The binder covers a surface built from two parts: a helical face, where aliphatic side chains lie among lysines and asparagines, and neighbouring strands and a loop that present a methionine and a tryptophan. The target is an archaeal restriction system protein with an Mrr-like N-terminal domain, and the binder is a 115-residue nanobody.

Target sequence: MPRDNEVKLIAKLLLERLANMDKWGGAHSELKRVAKSLPLYIRETAKGKKQINQAVKLLLNQRFLLMKPSTGEWHVSLNPSMKKEIMDFIEENDKEDYKI

Starting nanobody: EVQLVESGGGLVQAGESLRLSCAASGSISSYVLMGWYRQPPGKQREGVAAITSGGVTNYAESVKGRFAISKANAKNTVYLQMNSLRPEDTAVYYCKVLEVWTGYWGQGTQVTVSS

Here is the predicted structure of the unmutated complex.
């Protein structure tokens, strides 16, 4: 289904953003801030906002992201125990394009 | 907008158990994360336990092995089982649910553990 591929593309982008910021394990970032780093044509549409929610759910449920509840904002980091699976996921979804 | 109502708090002795419930006014299956925070007297609010839509859990180190978070999607309810309670667990306990863009807090339930 094309929407599943778009969700996986967004998940890949989120993982790449966190990896580029070196956010592994104890080095975490605010979830909303990571989502806001995505391209405007994705994050400013109702479709894109739903897909970002779906992508974050996917990554948390697969344990690719670790979560740290803080006083006001959720923080996430890449799970170092899943580094191979994370990198495989990124590579597997490298060819996907987001359809406007 | 969802409303969250916590219940199950109270006064207990050290070593006893309590079970907290957080009933949501709407479906919880759409949220990214659900969890419990607590605010001890005179301290900042801190995260206690969280559960994802798919049932993956995470705990603060101070409660691992003693507390268990769970949920029942059909009842739109999140639970916190608190075992082997200690005086330092005394706090107002808050339920929170979260999407990427928006989060919602409950009003809190007091838990007091006497020695």
């Amino acid at each position: 289904m094309p929407r599943d591929n778009e969700v996986k593309l967004i998940a890949k982008l989120l993982l790449e953003r966190l990896a580029n910021m070196d956010k592994w394990g104890g080095a975490h970032s605010e979830l909303k801030r990571v989502a806001k780093s995505l391209p405007l044509y994705i994050r400013e549409t109702a479709k894109g906002k739903k897909q970002i929610n779906q992508a974050v759910k996917l990554l948390l449920n697969q344990r690719f992201l670790l979560m740290k509840p803080s006083t006001g904002e959720w923080h996430v980091s890449l799970n170092p125990s899943m580094k191979k699976e994370i990198m495989d996921f990124i590579e597997e979804n490298d060819k996907e394009d987001y359809k406007i | 907008e969802v409303q969250l109502v916590e219940s199950g708090g109270g006064l207990v002795q050290a070593g006893e158990s309590l079970r907290l419930s957080c009933a949501a006014s709407g479906s919880i299956s759409s949220y990214v994360l659900m969890g419990w925070y607590r605010q001890p007297p005179g301290k900042q609010r801190e995260g206690v336990a969280a559960i994802t839509s798919g049932g993956v859990t995470n705990y603060a180190e101070s409660v691992k092995g003693r507390f268990a978070i769970s949920k029942a999607n059909a009842k739109n309810t999140v639970y916190l089982q608190m075992n082997s309670l200690r005086p330092e667990d005394t706090a107002v306990y808050y339920c929170k649910v979260l999407e990427v863009w928006t989060g919602y807090w409950g009003q809190g339930t007091q838990v007091t553990v006497s020695s």

All structures and changes in binding here are computed, not measured. Numbering runs sequentially along each chain rather than by an antibody scheme, and residues belong to the binder unless marked as the target's.

## Step 1: L98G + T102V

Both swaps are in CDR3, where L98 rests against target W74 and T102 makes no lasting contact. L98G + T102V is expected to improve binding, and becomes the baseline.

Neither new residue holds a contact, but framework G47 gains a backbone hydrogen bond to target S70, and W105 meets target G72. Removing the leucine may let the framework settle against this target loop, though the swaps are not tested separately.

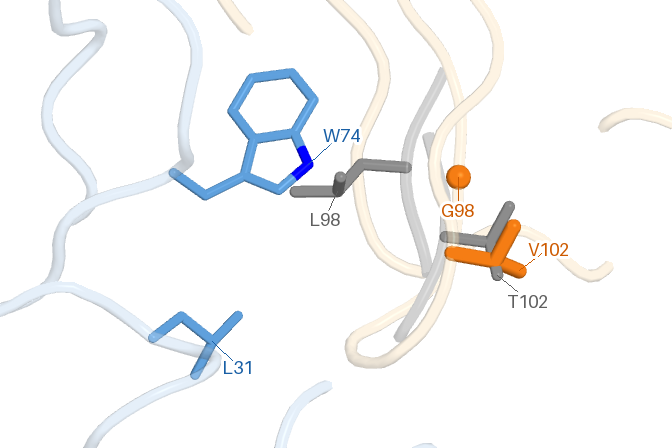
L98G + T102V near target L31 and W74, with old side chains in gray, new ones in orange and target residues in blue. Each close-up shows one of several predicted models, with close polar atoms joined by dashes; the text goes by what most predictions agree on, which may be fewer bonds.

## Step 2: V32I + L33T

In CDR1, V32 lies against target N53, V56 and K57, and L33 against target L60, M67 and W74. The variant's predicted grip is looser than before, so the baseline stands.

I32 loses target K57. T33 hydrogen-bonds to target W74 but loses target L60, while A50 and T52 come off target M67. A small polar residue may be a poor substitute for leucine on this hydrophobic patch.

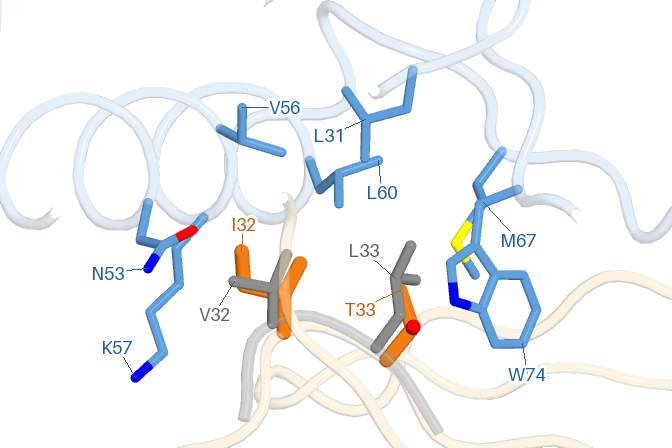
V32I + L33T with target N53, V56, K57, L60, M67 and W74.

## Step 3: I51W + E99K

I51 in CDR2 only grazes target M67, and E99 in CDR3 hydrogen-bonds to target N53. As a result of these swaps, much predicted affinity is lost, and both are dropped.

W51 finds no steady partner, and K99 touches target N53 without the hydrogen bond. V32, L33 and A50 also lose some packing. The bulky tryptophan may disturb its neighbours, and lysine may be unwelcome on a lysine-rich helix.

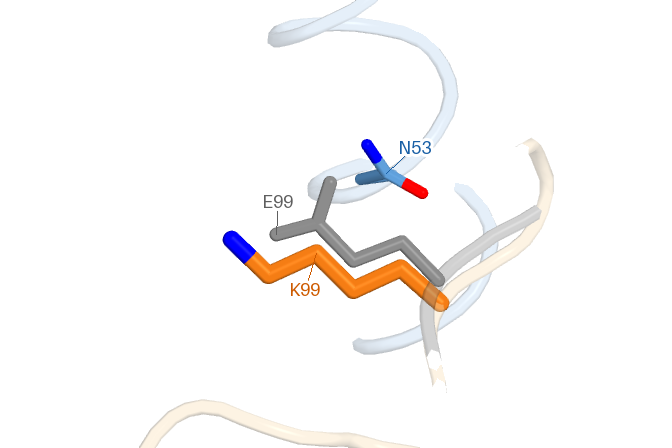
E99K beside target N53.

## Step 4: V56Y + V100E

Binder V56 in CDR2 touches target N61 and R63. V100 in CDR3 nestles among target L31, I52, N53 and V56, its backbone hydrogen-bonded to that asparagine. Introduce V56Y + V100E and what you get is a steep decline in predicted binding.

The variant cannot be placed reliably, so there are no new contacts to read. Burying a charge in valine's hydrophobic pocket is a plausible cause. The baseline stays.

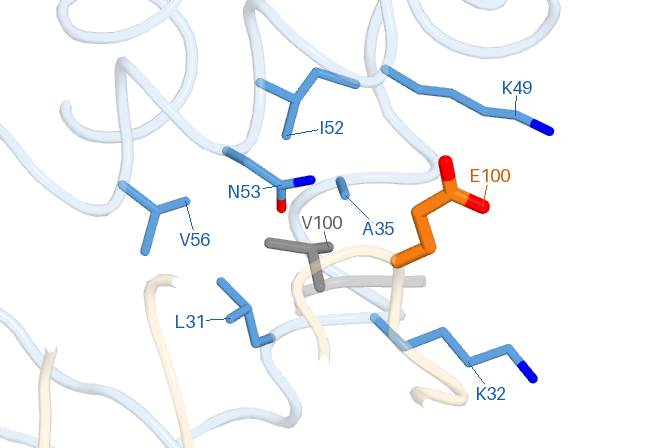
V100E with target L31, I52, N53 and V56.

## Step 5: E99Y + W101E

E99 hydrogen-bonds to target N53. W101, also in CDR3, covers target A35, K49 and I52 and bonds to that lysine's backbone. E99Y + W101E is expected to improve binding, and the pair joins the baseline.

Y99 leans on target N53, while E101 merely brushes target K32. These sparser contacts do not explain the gain. Tyrosine may cover the helix better, or glutamate may suit the nearby positive charges.

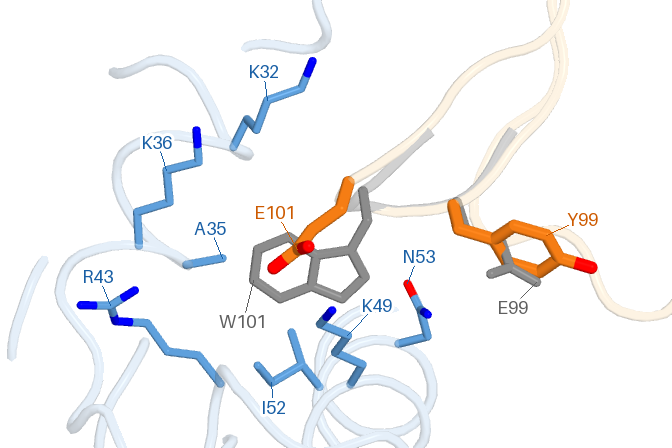
E99Y + W101E among target K32, A35, K49, I52 and N53.

## Step 6: Y99M + E101I

Y99 rests on target N53, and E101 hardly reaches target K32. This variant's modelled grip is looser than the baseline's, and it is set aside.

M99 keeps target N53 and I101 meets target K32 and K36, but S29 loses its backbone hydrogen bond to target K57. Giving up the aromatic ring, or the negative charge near lysines, may cost more than the added packing returns.

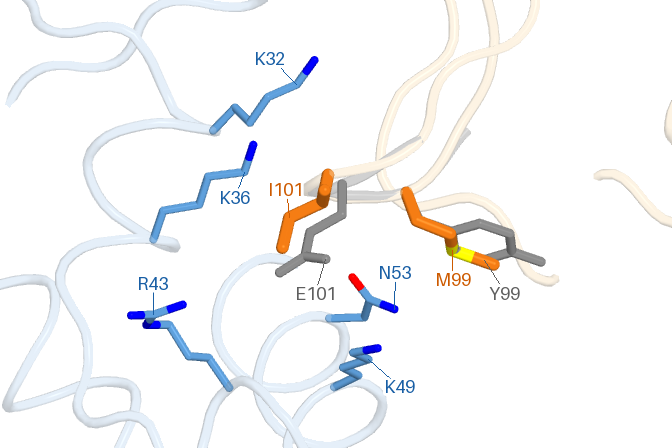
Y99M + E101I with target K32, K36 and N53.

## Step 7: V100I + E101G

V100 fills the pocket of target L31, I52, N53 and V56, with E101 skimming target K32. As a result of the two swaps, computed affinity falls sharply. Neither is kept.

I100 retains the backbone hydrogen bond but packs only against target L31 and V56. G101 stays marginal, and W105 leaves target G72. Isoleucine may overfill the pocket, and glycine may slacken the loop.

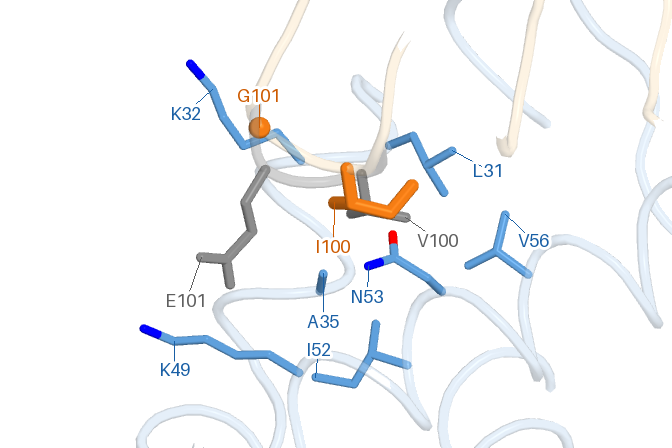
V100I + E101G with target L31, K32, I52, N53 and V56.

## Step 8: S53P + V100Q

S53 in CDR2 hydrogen-bonds to target N61, and V100 occupies its pocket on the helical face. Introduce S53P + V100Q and what you get is a large predicted decline in binding, leaving the baseline in place.

No trustworthy arrangement of the complex emerges. On chemistry alone, either swap could be responsible: proline removes a hydroxyl and constrains the backbone, while glutamine brings a polar amide to a hydrophobic site.

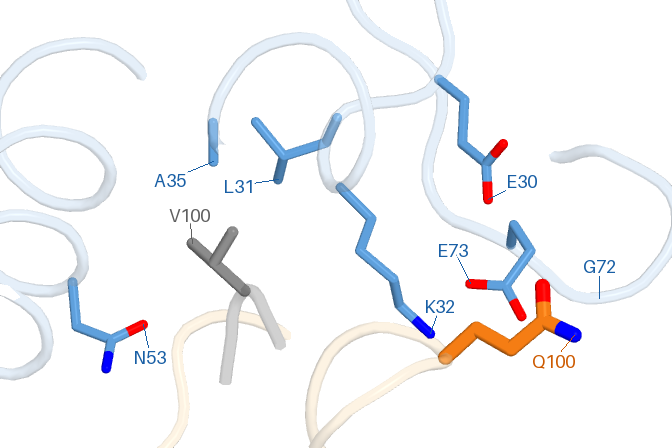
V100Q laid onto the baseline's pose, near target L31, K32, A35, N53 and E73.

## Step 9: G54N + V100I

G54 in CDR2 bonds through its backbone to target N61, and V100 sits among target L31, I52, N53 and V56. G54N + V100I is expected to weaken binding greatly, and is discarded.

This time I100 keeps the pocket contacts and adds target K32, and E101 bonds to target N53. However, N54 touches target N61 without the hydrogen bond, S30 loses its bond to target K57, and Y37 leaves target T71. The CDR2 turn may need glycine, though isoleucine could share the blame.

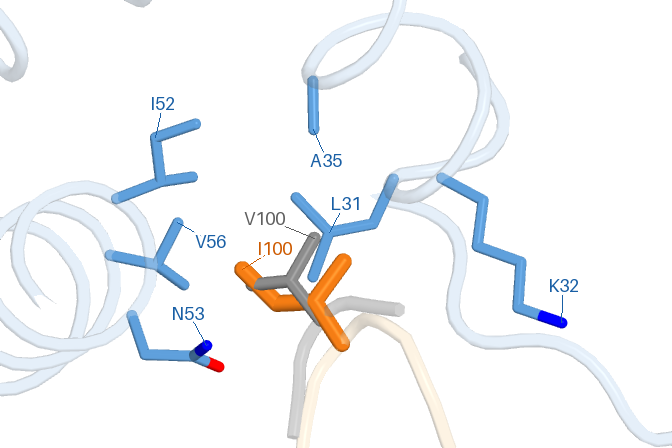
V100I with target L31, K32, I52, N53 and V56.

## Step 10: S30W + V100Y

S30 in CDR1 makes a backbone hydrogen bond to target K57, as V100 does to target N53 from its pocket. The variant's predicted grip is far looser than before, so the baseline holds.

The binder shifts. W30 meets target K50, while Y100 lies across target L31, K32, A35 and I52, its backbone now bonded to target E73. N58 and Y99 gain contacts, but L33 loses target L60 and Y37 loses target T71 and G72. Tyrosine is probably too large for valine's seat.

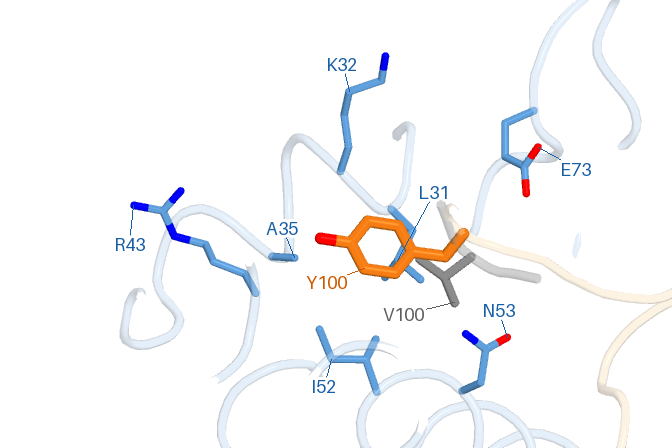
V100Y with target L31, K32, A35, I52 and E73.

## Step 11: N58M + Y99P

N58 in CDR2 touches target M67 and P69 and hydrogen-bonds to the methionine's backbone. Y99 lies on target N53. As a result of N58M + Y99P, a great deal of predicted affinity is lost, and the baseline is unchanged.

The modelled placement is too uncertain to interpret. Methionine cannot replace the amide's hydrogen bond, and proline may bend CDR3 just ahead of V100.

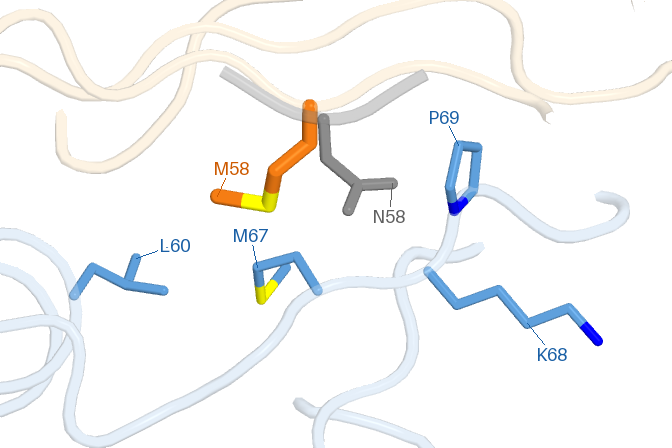
N58M near target L60, M67, K68 and P69.

## Step 12: L33F + Y99D

L33 spans target L60, M67 and W74, and Y99 contacts target N53. Introduce L33F + Y99D and what you get is a severe decline in computed binding. The pair is dropped.

F33 trades target L60 for target L31. D99 hydrogen-bonds to target N53 and E101 forms a salt bridge with target K49, yet S29 and S53 lose their bonds to target K57 and N61, respectively. The phenyl ring may push the loops out of register, and losing tyrosine may add to the cost.

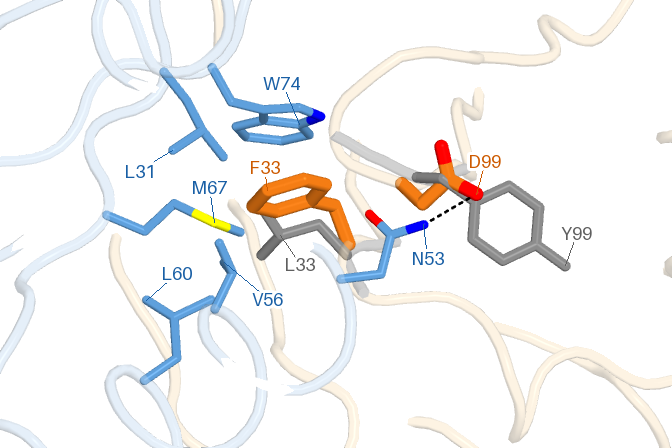
L33F + Y99D with target L31, N53, L60, M67 and W74.

## Step 13: V32I + G54A

V32 touches target N53, V56 and K57, and the backbone of G54 bonds to target N61. V32I + G54A is expected to weaken binding, so it is not carried forward.

I32 keeps valine's partners, but S29 and S30 lose their backbone bonds to target K57. A54 meets target N61 without bonding to it. Even an added methyl group may be enough to displace these close backbone contacts.

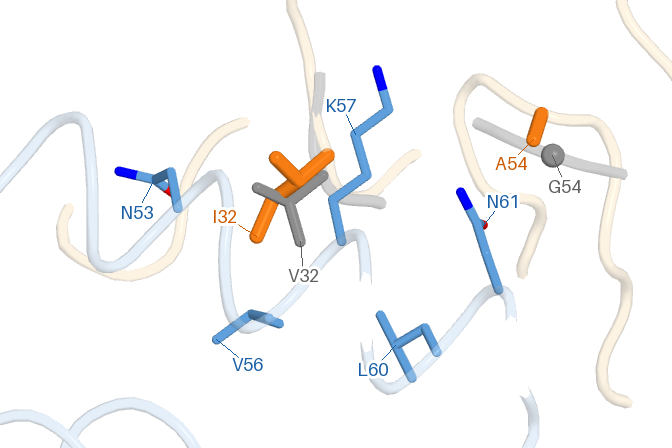
V32I + G54A along target N53, V56, K57, L60 and N61.

## Step 14: G54R + E101M

G54 hydrogen-bonds to target N61, while E101 sits at the edge of target K32. The variant's computed grip is looser than before, and the baseline remains.

M101 reaches target A35 and K36, and Y37 loses target T71. R54, like asparagine and alanine earlier, touches target N61 but forfeits the backbone bond. That repeated loss suggests the turn is best left without a side chain here.

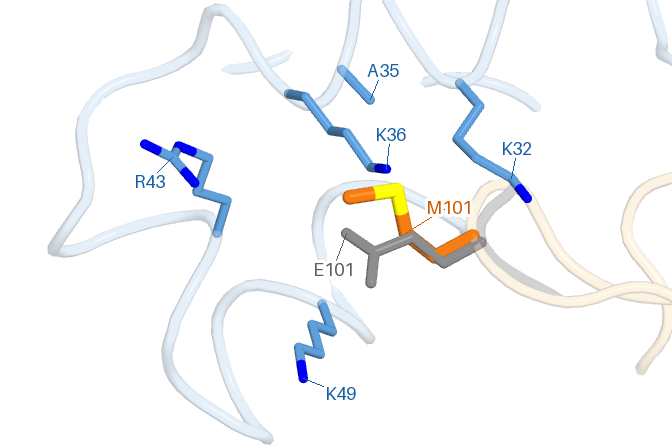
E101M near target K32, A35 and K36.

## Step 15: V56I + E101F

In the baseline, binder V56 touches target R63 and E101 just grazes target K32. As a result of V56I + E101F, predicted affinity is gained, and this becomes the baseline.

I56 reaches both target N61 and R63, and F101 lies among target K32, A35, K49 and I52. Y37 adds target P69, though S30 loses its bond to target K57. The ring recovers the surface tryptophan once covered, probably using the lysines' aliphatic stems, but either swap could supply the gain.

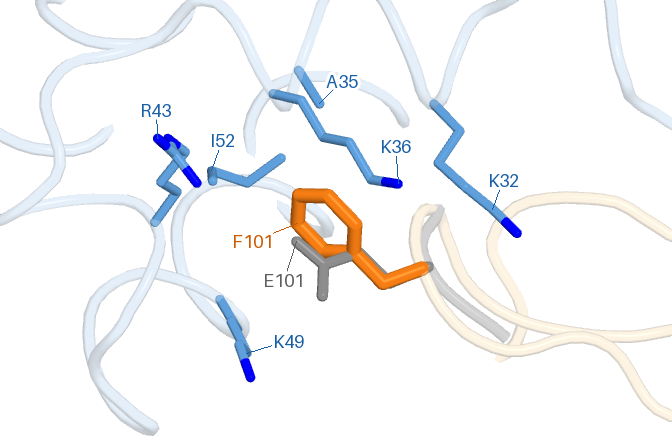
E101F among target K32, A35, K49 and I52.

## Step 16: A50W + I56L

In CDR2, A50 faces target M67 and P69, and I56 faces target N61 and R63. Introduce A50W + I56L and what you get is no clear shift in predicted binding, so the baseline is retained.

W50 adds target K68 and W74, and L56 keeps the same partners. Y37, Q44 and T57 make new contacts, although Y37 leaves target P69. There seems to be room for tryptophan, but the contacts do not explain why it brings no benefit.

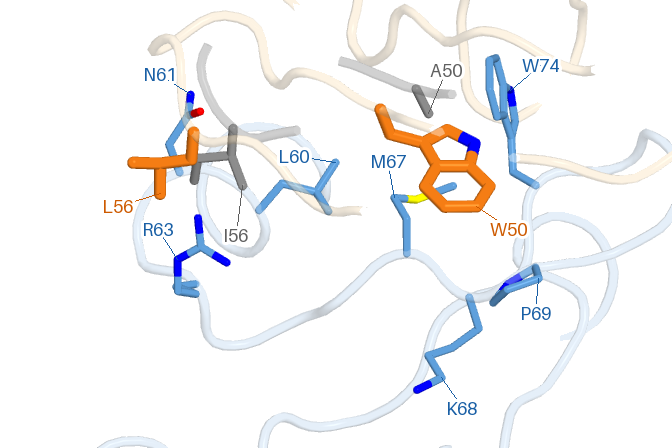
A50W + I56L with target N61, R63, M67, K68, P69 and W74.

## Step 17: V32P + L33P

V32 rests on target N53, V56 and K57, and L33 on target L60, M67 and W74. V32P + L33P is expected to weaken binding drastically, and is discarded.

No dependable bound position is found. Consecutive prolines probably distort the stretch of CDR1 that bridges the target's helix and strands.

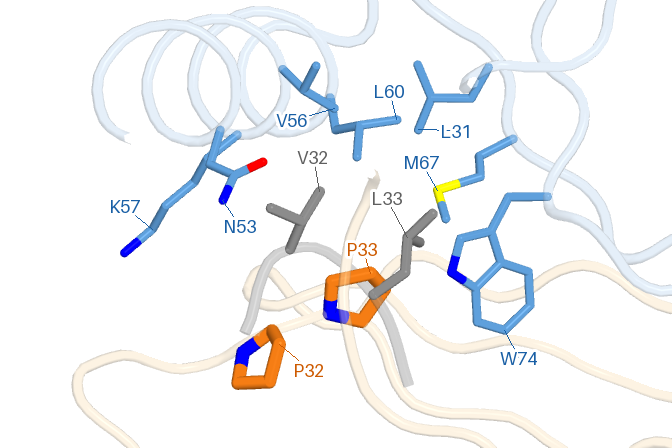
V32P + L33P with target N53, V56, K57, L60, M67 and W74.

## The final design and what the target favors

The best design is the baseline from step 15, predicted to bind far better than the start and with a confidently modelled interface. Its net swaps are V56I + L98G + E99Y + W101F + T102V.

Final nanobody: EVQLVESGGGLVQAGESLRLSCAASGSISSYVLMGWYRQPPGKQREGVAAITSGGITNYAESVKGRFAISKANAKNTVYLQMNSLRPEDTAVYYCKVGYVFVGYWGQGTQVTVSS

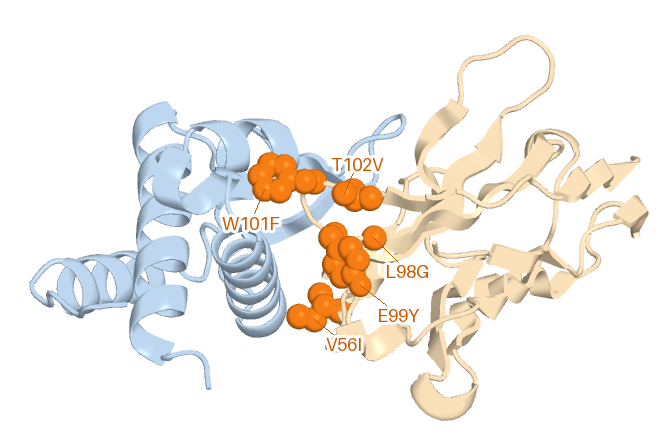
The whole final complex, with the target pale blue, the binder pale orange and side chains that differ from the start as orange spheres.

Because every step pairs two swaps, preferences at single positions are inferences. On the helical face, the predictions favor valine at 100, seated among target L31, I52 and V56 with its backbone bonded to target N53. Every variant with a larger or more polar residue there fares far worse. Aromatic Y99 and F101 flank it in the best design, although 101 also accommodates glutamate.

Across the middle, they favor compact aliphatic residues: V32 on the helix, and L33 bridging target L60, M67 and W74. T52, S53 and the backbone of G54 supply hydrogen bonds to target N61, with isoleucine or leucine alongside at 56. Position 50 accepts alanine or tryptophan, and glycine at 98 may help the framework reach target S70 to G72.

The predictions argue against prolines in the contacting loops, any side chain at 54, and changes of size or polarity at 32, 33 and 100. They give little reward to a new hydrogen bond or salt bridge that comes at the expense of this close fit.